# Editing a minibinder against restriction endonuclease subunit S

The target was restriction endonuclease subunit S from Betaproteobacteria, possibly a single domain of it. The binding site combined a largely hydrophobic helical surface with neighboring polar loops and strands.

Target sequence: MKLVRLDSLFDVKYGHSLELNRLTKTSKDTGVPFVSRKGSNNGIDCYVEKLPDIEPNQAGDLTCALGGTVMATFLQERPYYTAFHVACLTPKEHLNKAQLLYYSTCIMANKYRYNYGRQANKTLRGLMLPDTNNIPDWINPTIENIKKNIIKNIGL

Starting minibinder, 86 residues: EEEEEEEEEEELEEEIEEELLEVFEEGAETGDEEEEEEGIVRIFKRYAKKSSKIDPKLTKEELLTIFERLLINAKERFKKIQRARQ

Folding the sequences together gives this model.
Amino acid sequence: MKLVRLDSLFDVKYGHSLELNRLTKTSKDTGVPFVSRKGSNNGIDCYVEKLPDIEPNQAGDLTCALGGTVMATFLQERPYYTAFHVACLTPKEHLNKAQLLYYSTCIMANKYRYNYGRQANKTLRGLMLPDTNNIPDWINPTIENIKKNIIKNIGL
Amino acid sequence: EEEEEEEEEEELEEEIEEELLEVFEEGAETGDEEEEEEGIVRIFKRYAKKSSKIDPKLTKEELLTIFERLLINAKERFKKIQRARQ
């Protein structure tokens, strides 16, 4: 299996580094997701009002916690803001949802490298991941099939 | 209180992933793909209900995205287990 650097697949930037206590929380229907270093719920801490001078990042990124729940990596399907110590990973070439979710699991599998409060700031860009030709063939059919069945049965 | 909700959310995601792994293992033993798919749908319904009780901040689309990630990870773990048994 050919492995490549994470920064050959994604443009890596730090997030907004916003302080939640200076933001106005609002509803999930009207607000912008605020992504923190948490390890659950796609990293979404809450929803906040859009700031007039700070644009949210575009949908389609992976966010990766650089501390806290280190290596927690989530697909953001809506424009979003971030707290401190969150990296934003923008795909360099188009990847569909299933492929992005696969890469999130690959990145999270490296959590074991960051024991004892180690931060991922210096090592994330060089993390070795499968190249796009080595994404397993079962990824897309699995997601398509189950999504179809879930939508059919519960009306998403 | 917020830390307790985060712990409950993490525990729920771990529980759901383990249930999904069990469904894949049972499906491999029986070969019943329809039963496997029905099991996955039942697990999603339970996940969505429990998640909403802990903190209803996520949309159903966001809950589905979380679930799909757990599904991929469970299936990847299942395939690794099968390879180790060969």

All structures and outcomes here came from computational prediction, and real binding may differ.

In the starting design, the binder's helix 1 lay against the target's Lys38–Asn41 loop and helix 2 against its Asn145–Ile154 stretch. A binder loop met target Lys28, and helix 3 ran past Lys97 toward Trp138. Below, edited residues are always the binder's, and the residues they touch are the target's.

## The binder loop and the helices beside it

Trial 1 was p.Gly27Ala + p.Leu58Ile. Gly27 had no steady contact, while Leu58 rested on Asn41 and hydrogen-bonded through its backbone to Lys28. The binder bearing these edits was predicted to stick far worse than the starting design. Ala27 stayed off the interface and Ile58 only grazed both partners, so a disturbed loop may have been responsible.

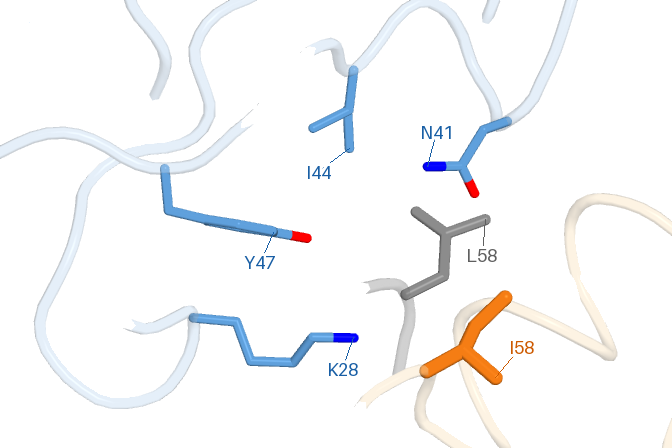
p.Leu58Ile beside target Lys28 and Asn41, with the old side chain gray, the new one orange and target residues blue. Only one of the repeated predictions is pictured each time, with dashes for its possible hydrogen bonds; some don't hold up in repeat predictions, and the text doesn't count them.

Trial 2 combined p.Lys45His + p.Lys57Ile + p.Glu62Asp + p.Asn73Tyr. Lys45 touched Ile154, Lys57 bonded to Asp45's backbone, Glu62 engaged Ile44, Tyr47 and Arg78, and Asn73 brushed Thr105. Following these edits, predicted binding was far weaker. No reliable pose emerged, leaving the cause unknown.

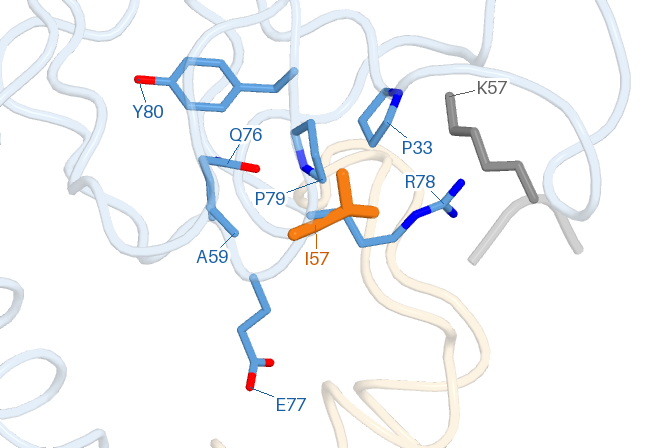
p.Lys57Ile, overlaid on the earlier design's pose, near target Glu77, Arg78 and Tyr80.

Trial 3 made p.Glu37Leu + p.Leu64Met + p.Ile72Glu + p.Asn73His. Glu37 hydrogen-bonded to Asn145 and Asn149, Leu64 touched Lys147 and Ile150, Ile72 nestled among Leu101, Thr105, Ile139 and Ile143, and Asn73 brushed Thr105. The set was predicted to be strongly affinity-reducing. The complex could not be placed confidently, though burying a charge in Ile72's greasy pocket was a plausible cause.

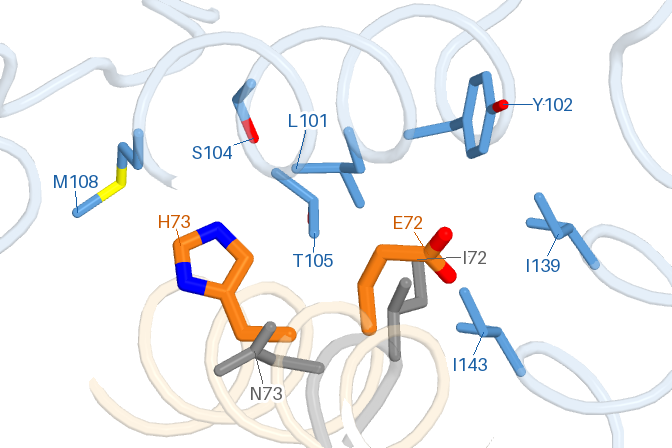
p.Ile72Glu + p.Asn73His by target Leu101, Thr105, Ile139 and Ile143.

Trial 4 brought p.Glu10Asp + p.Glu62Leu + p.Thr65Ala + p.Lys75Arg. Glu10 skimmed Gly39, Glu62 paired with Arg78, Thr65 hydrogen-bonded to Glu77 and Lys97, and Lys75 met Trp138 and Thr142. Modelled binding worsened sharply. There was no trustworthy pose, but stripping polar groups from both 62 and 65 may have hurt.

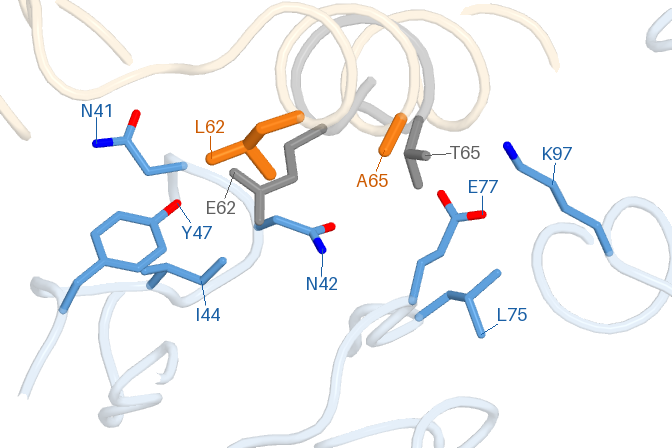
p.Glu62Leu + p.Thr65Ala near target Tyr47, Glu77 and Lys97.

Trial 5 paired p.Ile40Leu + p.Glu62Asp. Ile40 lay against Ile146, and Glu62 reached Ile44, Tyr47 and Arg78. The pair improved predicted binding and became the current lead. Leu40 kept Ile146, and the shorter Asp62 kept its hydrogen bond to Tyr47 and salt bridge to Arg78. Binder Phe67 gained Ile146 and binder Ile72 gained Tyr102, suggesting snugger hydrophobic seating.

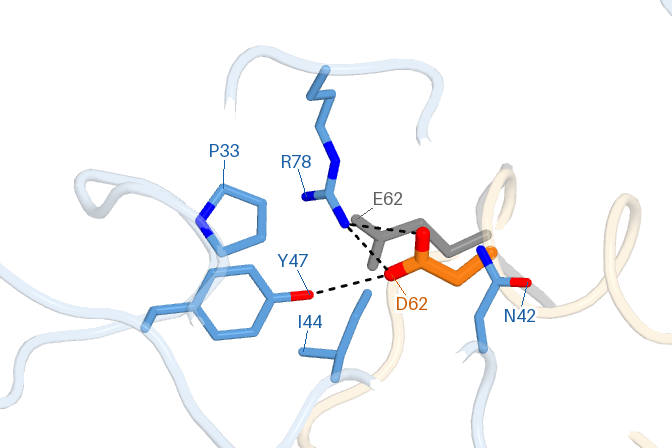
p.Glu62Asp with target Ile44, Tyr47 and Arg78.

## Along the target's helices

Trial 6 was p.Val41His + p.Phe44Met. Val41 touched Asn149 and Asn153, and Phe44 covered Ile150 and Ile154. This binder was expected to stick far worse than the current lead. His41 kept only Asn153, Met44 traded Ile154 for Ile146, and binder Leu40 lost Ile146. Helix 2 probably fitted less well without its compact valine and aromatic ring.

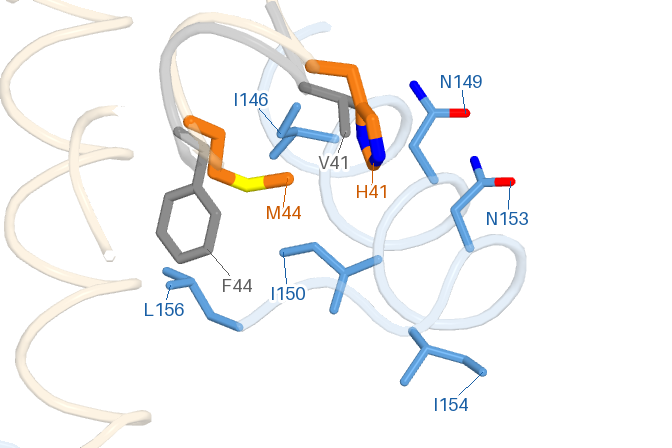
p.Val41His + p.Phe44Met along target Ile146, Ile150, Asn153 and Ile154.

Trial 7 tried p.Glu37Pro + p.Leu58Met + p.Glu61Ile + p.Lys75Ile. Glu37 bonded to Asn149, Leu58 met Lys28 and Asn41, Glu61 brushed Glu77, and Lys75 met Trp138 and Thr142. Afterward, modelled binding was much weaker. Ile61 found Leu156, but the other three positions lost their hydrogen bonds. Proline may also have strained helix 2.

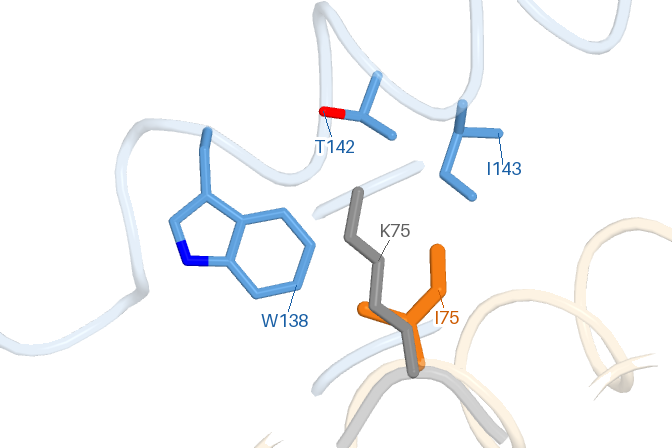
p.Lys75Ile beside target Trp138 and Thr142.

Trial 8 made p.Leu64Phe + p.Thr65Gly + p.Ile66Arg + p.Arg69Tyr. Leu64 touched Leu156, Thr65 bonded to Glu77 and Lys97, Ile66 lay on Asn41 and Asn42, and Arg69 on Phe74 and Met108. The prediction was strongly affinity-reducing. Both new rings spread over more target surface, but Gly65 lost the threonine's bonds and binder Glu9 lost Lys38 and Ser40. The added packing apparently could not compensate.

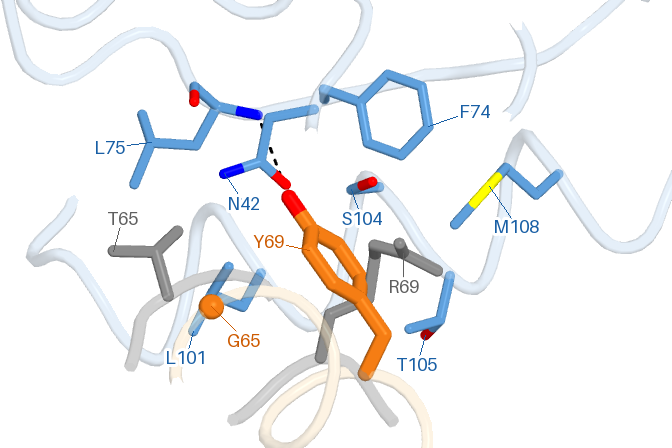
p.Arg69Tyr + p.Thr65Gly near target Asn42, Phe74, Leu101 and Met108.

Trial 9 combined p.Glu37Met + p.Lys57Gln + p.Leu58Thr + p.Glu76Leu. Glu37 bonded to Asn149, Lys57 to Asp45 and Tyr47, Leu58 met Lys28 and Asn41, and Glu76 lay on Trp138. Predicted binding improved, making this the current lead. Met37 spread across Asn145, Ile146 and Asn149, Gln57 rested on Tyr47, Thr58 hydrogen-bonded to Asn41, and Leu76 reached Tyr102 as well as Trp138. Matching nonpolar side chains to the helices and a hydroxyl to the polar loop probably helped, though no edit was isolated.

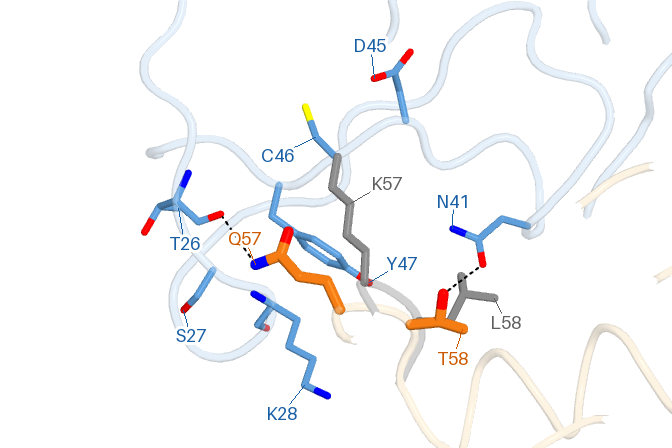
p.Lys57Gln + p.Leu58Thr beside target Lys28, Asn41 and Tyr47.

## The edges of the site and the Lys97 region

Trial 10 was p.Glu10Leu + p.Phe44Tyr. Glu10 touched Gly39, and Phe44 covered Ile150, Ile154 and Leu156. The pair barely moved predicted binding and was not kept. Leu10 added Ser40, while Tyr44 gave up Leu156 but held both isoleucines, presumably because the ring remained.

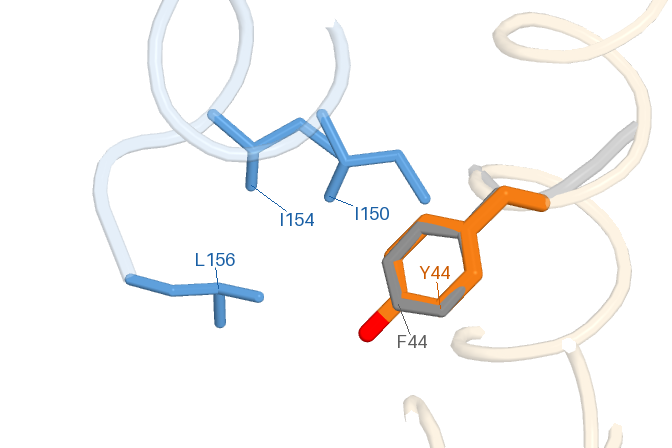
p.Phe44Tyr against target Ile150, Ile154 and Leu156.

Trial 11 made p.Glu9Lys + p.Glu10Leu + p.Met37Val + p.Lys79Phe. Glu9 bonded to Lys38 and Ser40, Glu10 touched Gly39, Met37 spanned Asn145, Ile146 and Asn149, and Lys79 lay on Trp138. This binder was predicted to stick about as well as the current lead, which stayed. Lys9 lost the salt bridge, Leu10 added Ser40, Val37 kept only Asn149, and Phe79 remained on Trp138. New hydrogen bonds from binder Glu6 may have offset the losses.

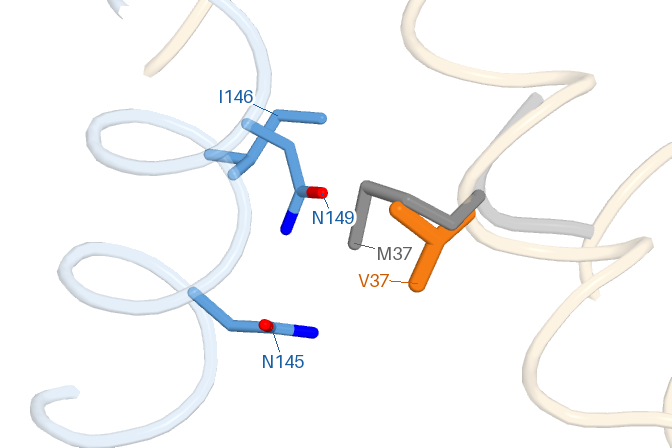
p.Met37Val by target Asn145, Ile146 and Asn149.

Trial 12 brought p.Glu10Asp + p.Asp62Thr + p.Ile72Val + p.Lys75Gly. Glu10 touched Gly39, Asp62 bonded to Tyr47 and Arg78, Ile72 filled its pocket, and Lys75 met Trp138 and Thr142. Following these edits, modelled binding was about as strong as before, and the lead stood. Val72 still met Ile139 and Ile143, while the other three made only glancing contact. Their former interactions seemed dispensable here.

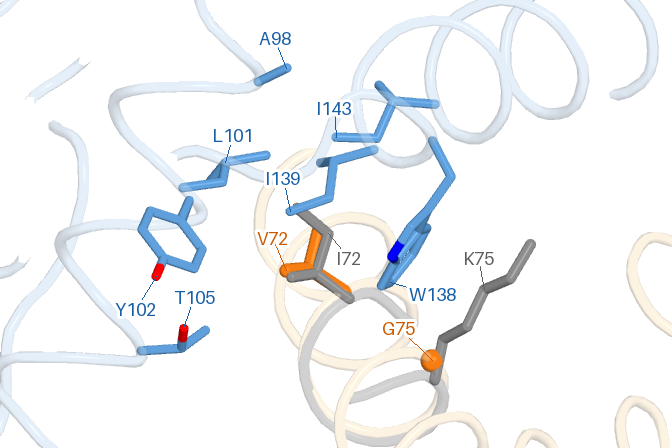
p.Ile72Val + p.Lys75Gly near target Trp138, Ile139 and Ile143.

Trial 13 tried p.Glu9Leu + p.Thr59Glu + p.Glu68Trp + p.Arg69Ser. Glu9 bonded to Lys38 and Ser40, Thr59 touched Lys28, Glu68 paired with Lys97, and Arg69 lay on Phe74 and Met108. The set was computed to be strongly affinity-reducing. Leu9 and Trp68 gave up salt bridges, Glu59 approached the like-charged Asp29, and Ser69 lost both partners. Any of these could have outweighed the tryptophan's broader packing.

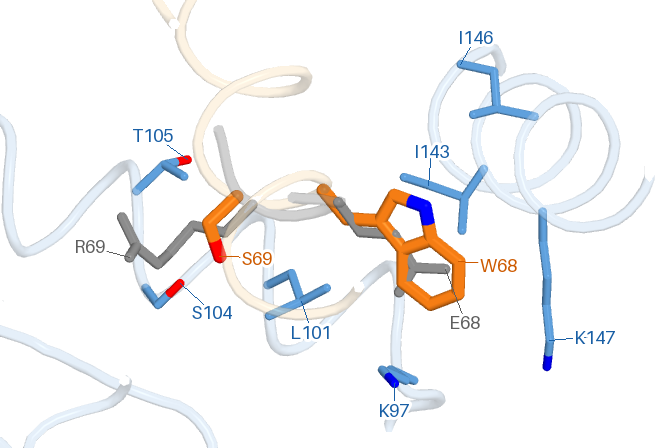
p.Glu68Trp + p.Arg69Ser near target Lys97, Leu101 and Ile143.

Trial 14 was p.Met37Leu + p.Pro56Ser + p.Gln57Glu + p.Lys60Pro. Met37 spanned Asn145, Ile146 and Asn149, Pro56's backbone bonded to Lys28, Gln57 touched Tyr47, and Lys60 touched Leu156. Predicted binding held, and the edits were not kept. Glu57 switched to Lys28's backbone and Pro60 nearly left Leu156, but Leu37 and Ser56 preserved their contacts, which likely explained the tolerance.

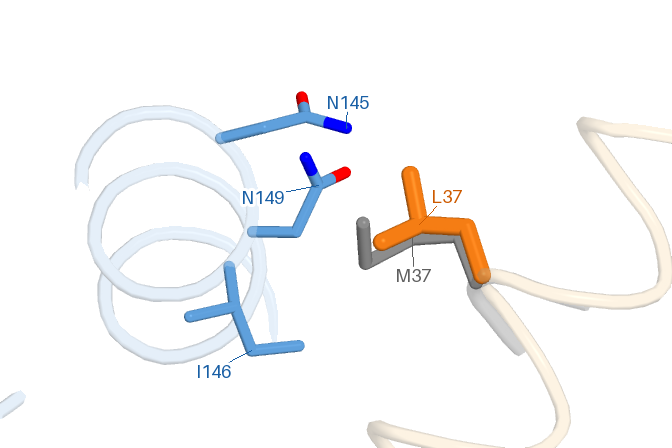
p.Met37Leu against target Asn145, Ile146 and Asn149.

Trial 15 combined p.Glu10Leu + p.Phe44Tyr + p.Ser51Gln + p.Asn73Lys. Glu10 touched Gly39, Phe44 covered Ile150, Ile154 and Leu156, Ser51 had no steady partner, and Asn73 brushed Thr105. The combination improved predicted binding and became the current lead. Leu10 and Tyr44 made the same contacts as in trial 10, pointing to Gln51, Lys73 or both as the difference. These only grazed Asn41 and Thr105, respectively, so contacts did not explain the gain.

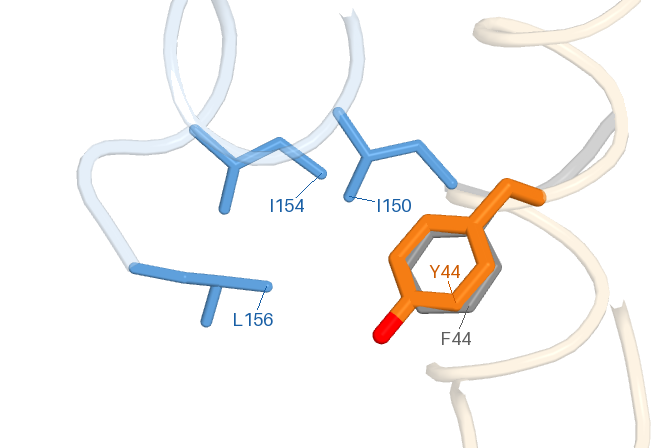
p.Phe44Tyr beside target Ile150, Ile154 and Leu156.

## The middle of helix 3

Trial 16 made p.Tyr44Phe + p.Asp62Glu + p.Ile66Val + p.Leu71Phe. Tyr44 covered Ile150 and Ile154, Asp62 bonded to Asn42 and Arg78, Ile66 lay on Asn41 and Asn42, and Leu71 on Thr142 and Ile146. This binder was expected to stick worse than the current lead. Phe44 kept its partners, but Glu62 lost Arg78, Val66 lost Asn42, and Phe71 swapped Ile146 for Ile143. Helix 3 probably sat less snugly.

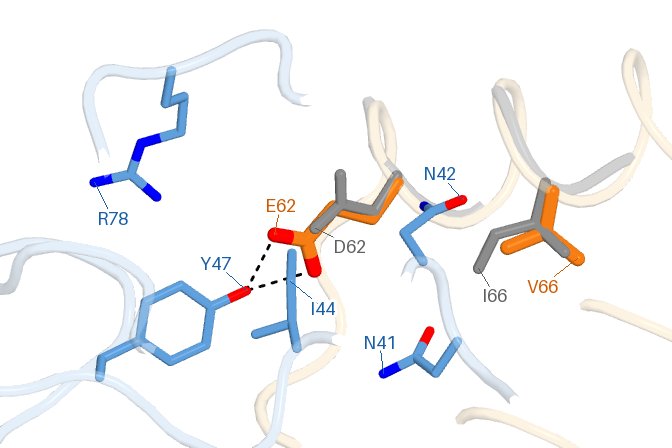
p.Asp62Glu + p.Ile66Val near target Asn41, Asn42, Tyr47 and Arg78.

Trial 17 tried p.Glu13Gln + p.Glu68Tyr + p.Leu71Gln + p.Lys79Ile. Glu13 met Ser40 and Asn41, Glu68 met Lys97 and Ile143, Leu71 lay on Thr142 and Ile146, and Lys79 on Trp138. Afterward, predicted binding was far weaker. The binder shifted, with Tyr68 and Gln71 moving toward Ile150, Gln13 detaching and Ile79 nearly leaving Trp138. A bulky ring at 68 and a polar group at 71 may have unseated the helix.

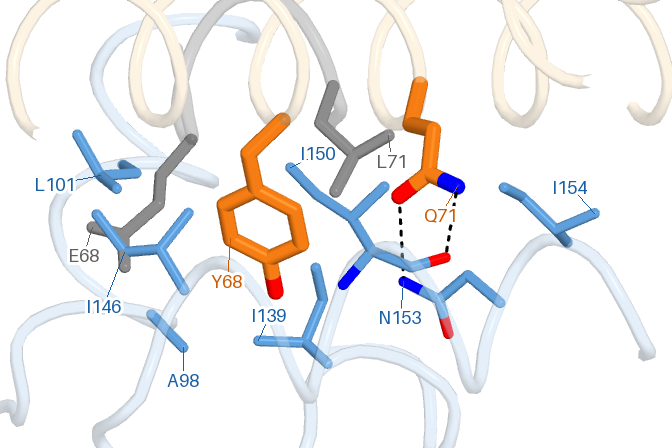
p.Glu68Tyr + p.Leu71Gln by target Leu101, Ile146, Ile150 and Asn153.

Trial 18 paired p.Asp62Asn + p.Glu68Gln. Asp62 formed a salt bridge with Arg78, and Glu68 one with Lys97. The pair was predicted to be roughly affinity-neutral and was not kept. Asn62 hydrogen-bonded to Tyr47, Gln68 bonded to Lys97 and Ile143's backbone, and binder Glu61 picked up Arg78. Similarly sized amides apparently could replace the acids.

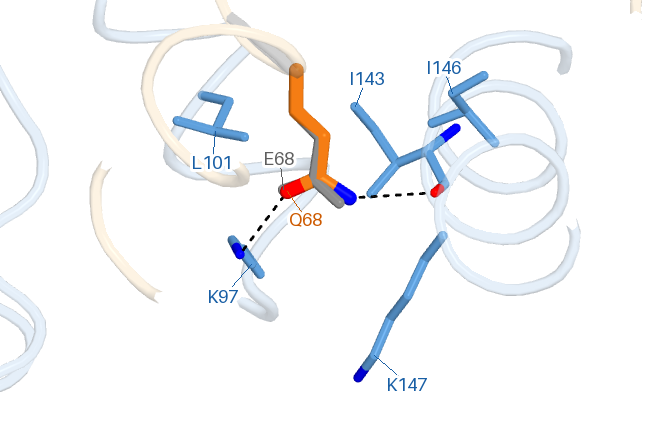
p.Glu68Gln with target Lys97 and Ile143.

## What this target wants

The best design came from trial 15 and carried the edits of trials 5, 9 and 15. It had a confidently modelled interface and was predicted to bind far better than the start.

Final sequence: EEEEEEEEELELEEEIEEELLEVFEEGAETGDEEEEMEGLVRIYKRYAKKQSKIDPQTTKEDLLTIFERLLIKAKLRFKKIQRARQ

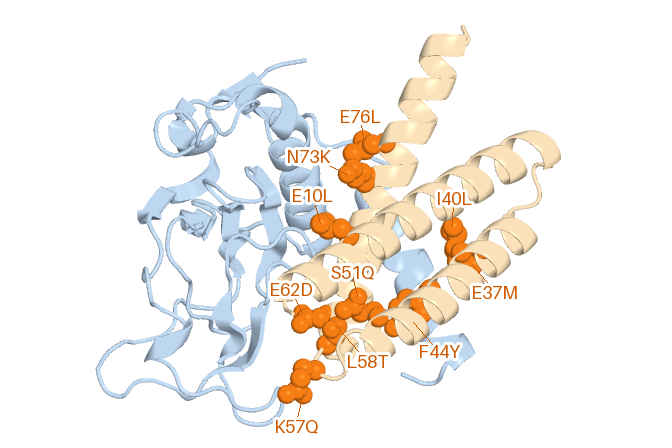
The whole final complex, with the target pale blue, the binder pale orange and side chains differing from the start as orange spheres.

The predictions favored a hydrophobic center. Binder Met37 (or leucine), Leu40, Val41, an aromatic at 44, Phe67 and Leu71 covered the target's Thr142–Ile154 stretch. Isoleucine or valine at binder position 72 sat against target Ile139 and Ile143, with binder Leu76 on target Tyr102 and Trp138.

Around that center, the predictions favored modest polar side chains on the binder: Thr58 toward target Asn41, a short polar residue at 62, Thr65 toward target Glu77 and Lys97, and glutamate or glutamine at 68. Binder Ile66 and Arg69 were best left alone, while positions 9, 10, 75 and 79 showed some latitude.

The predictions disfavored designs with a charge at binder position 72, large rings at 68, isoleucine or methionine at 58, alanine or glycine at 65, or replacements for Leu71. Each came with other edits, so these remained warnings inferred from combinations.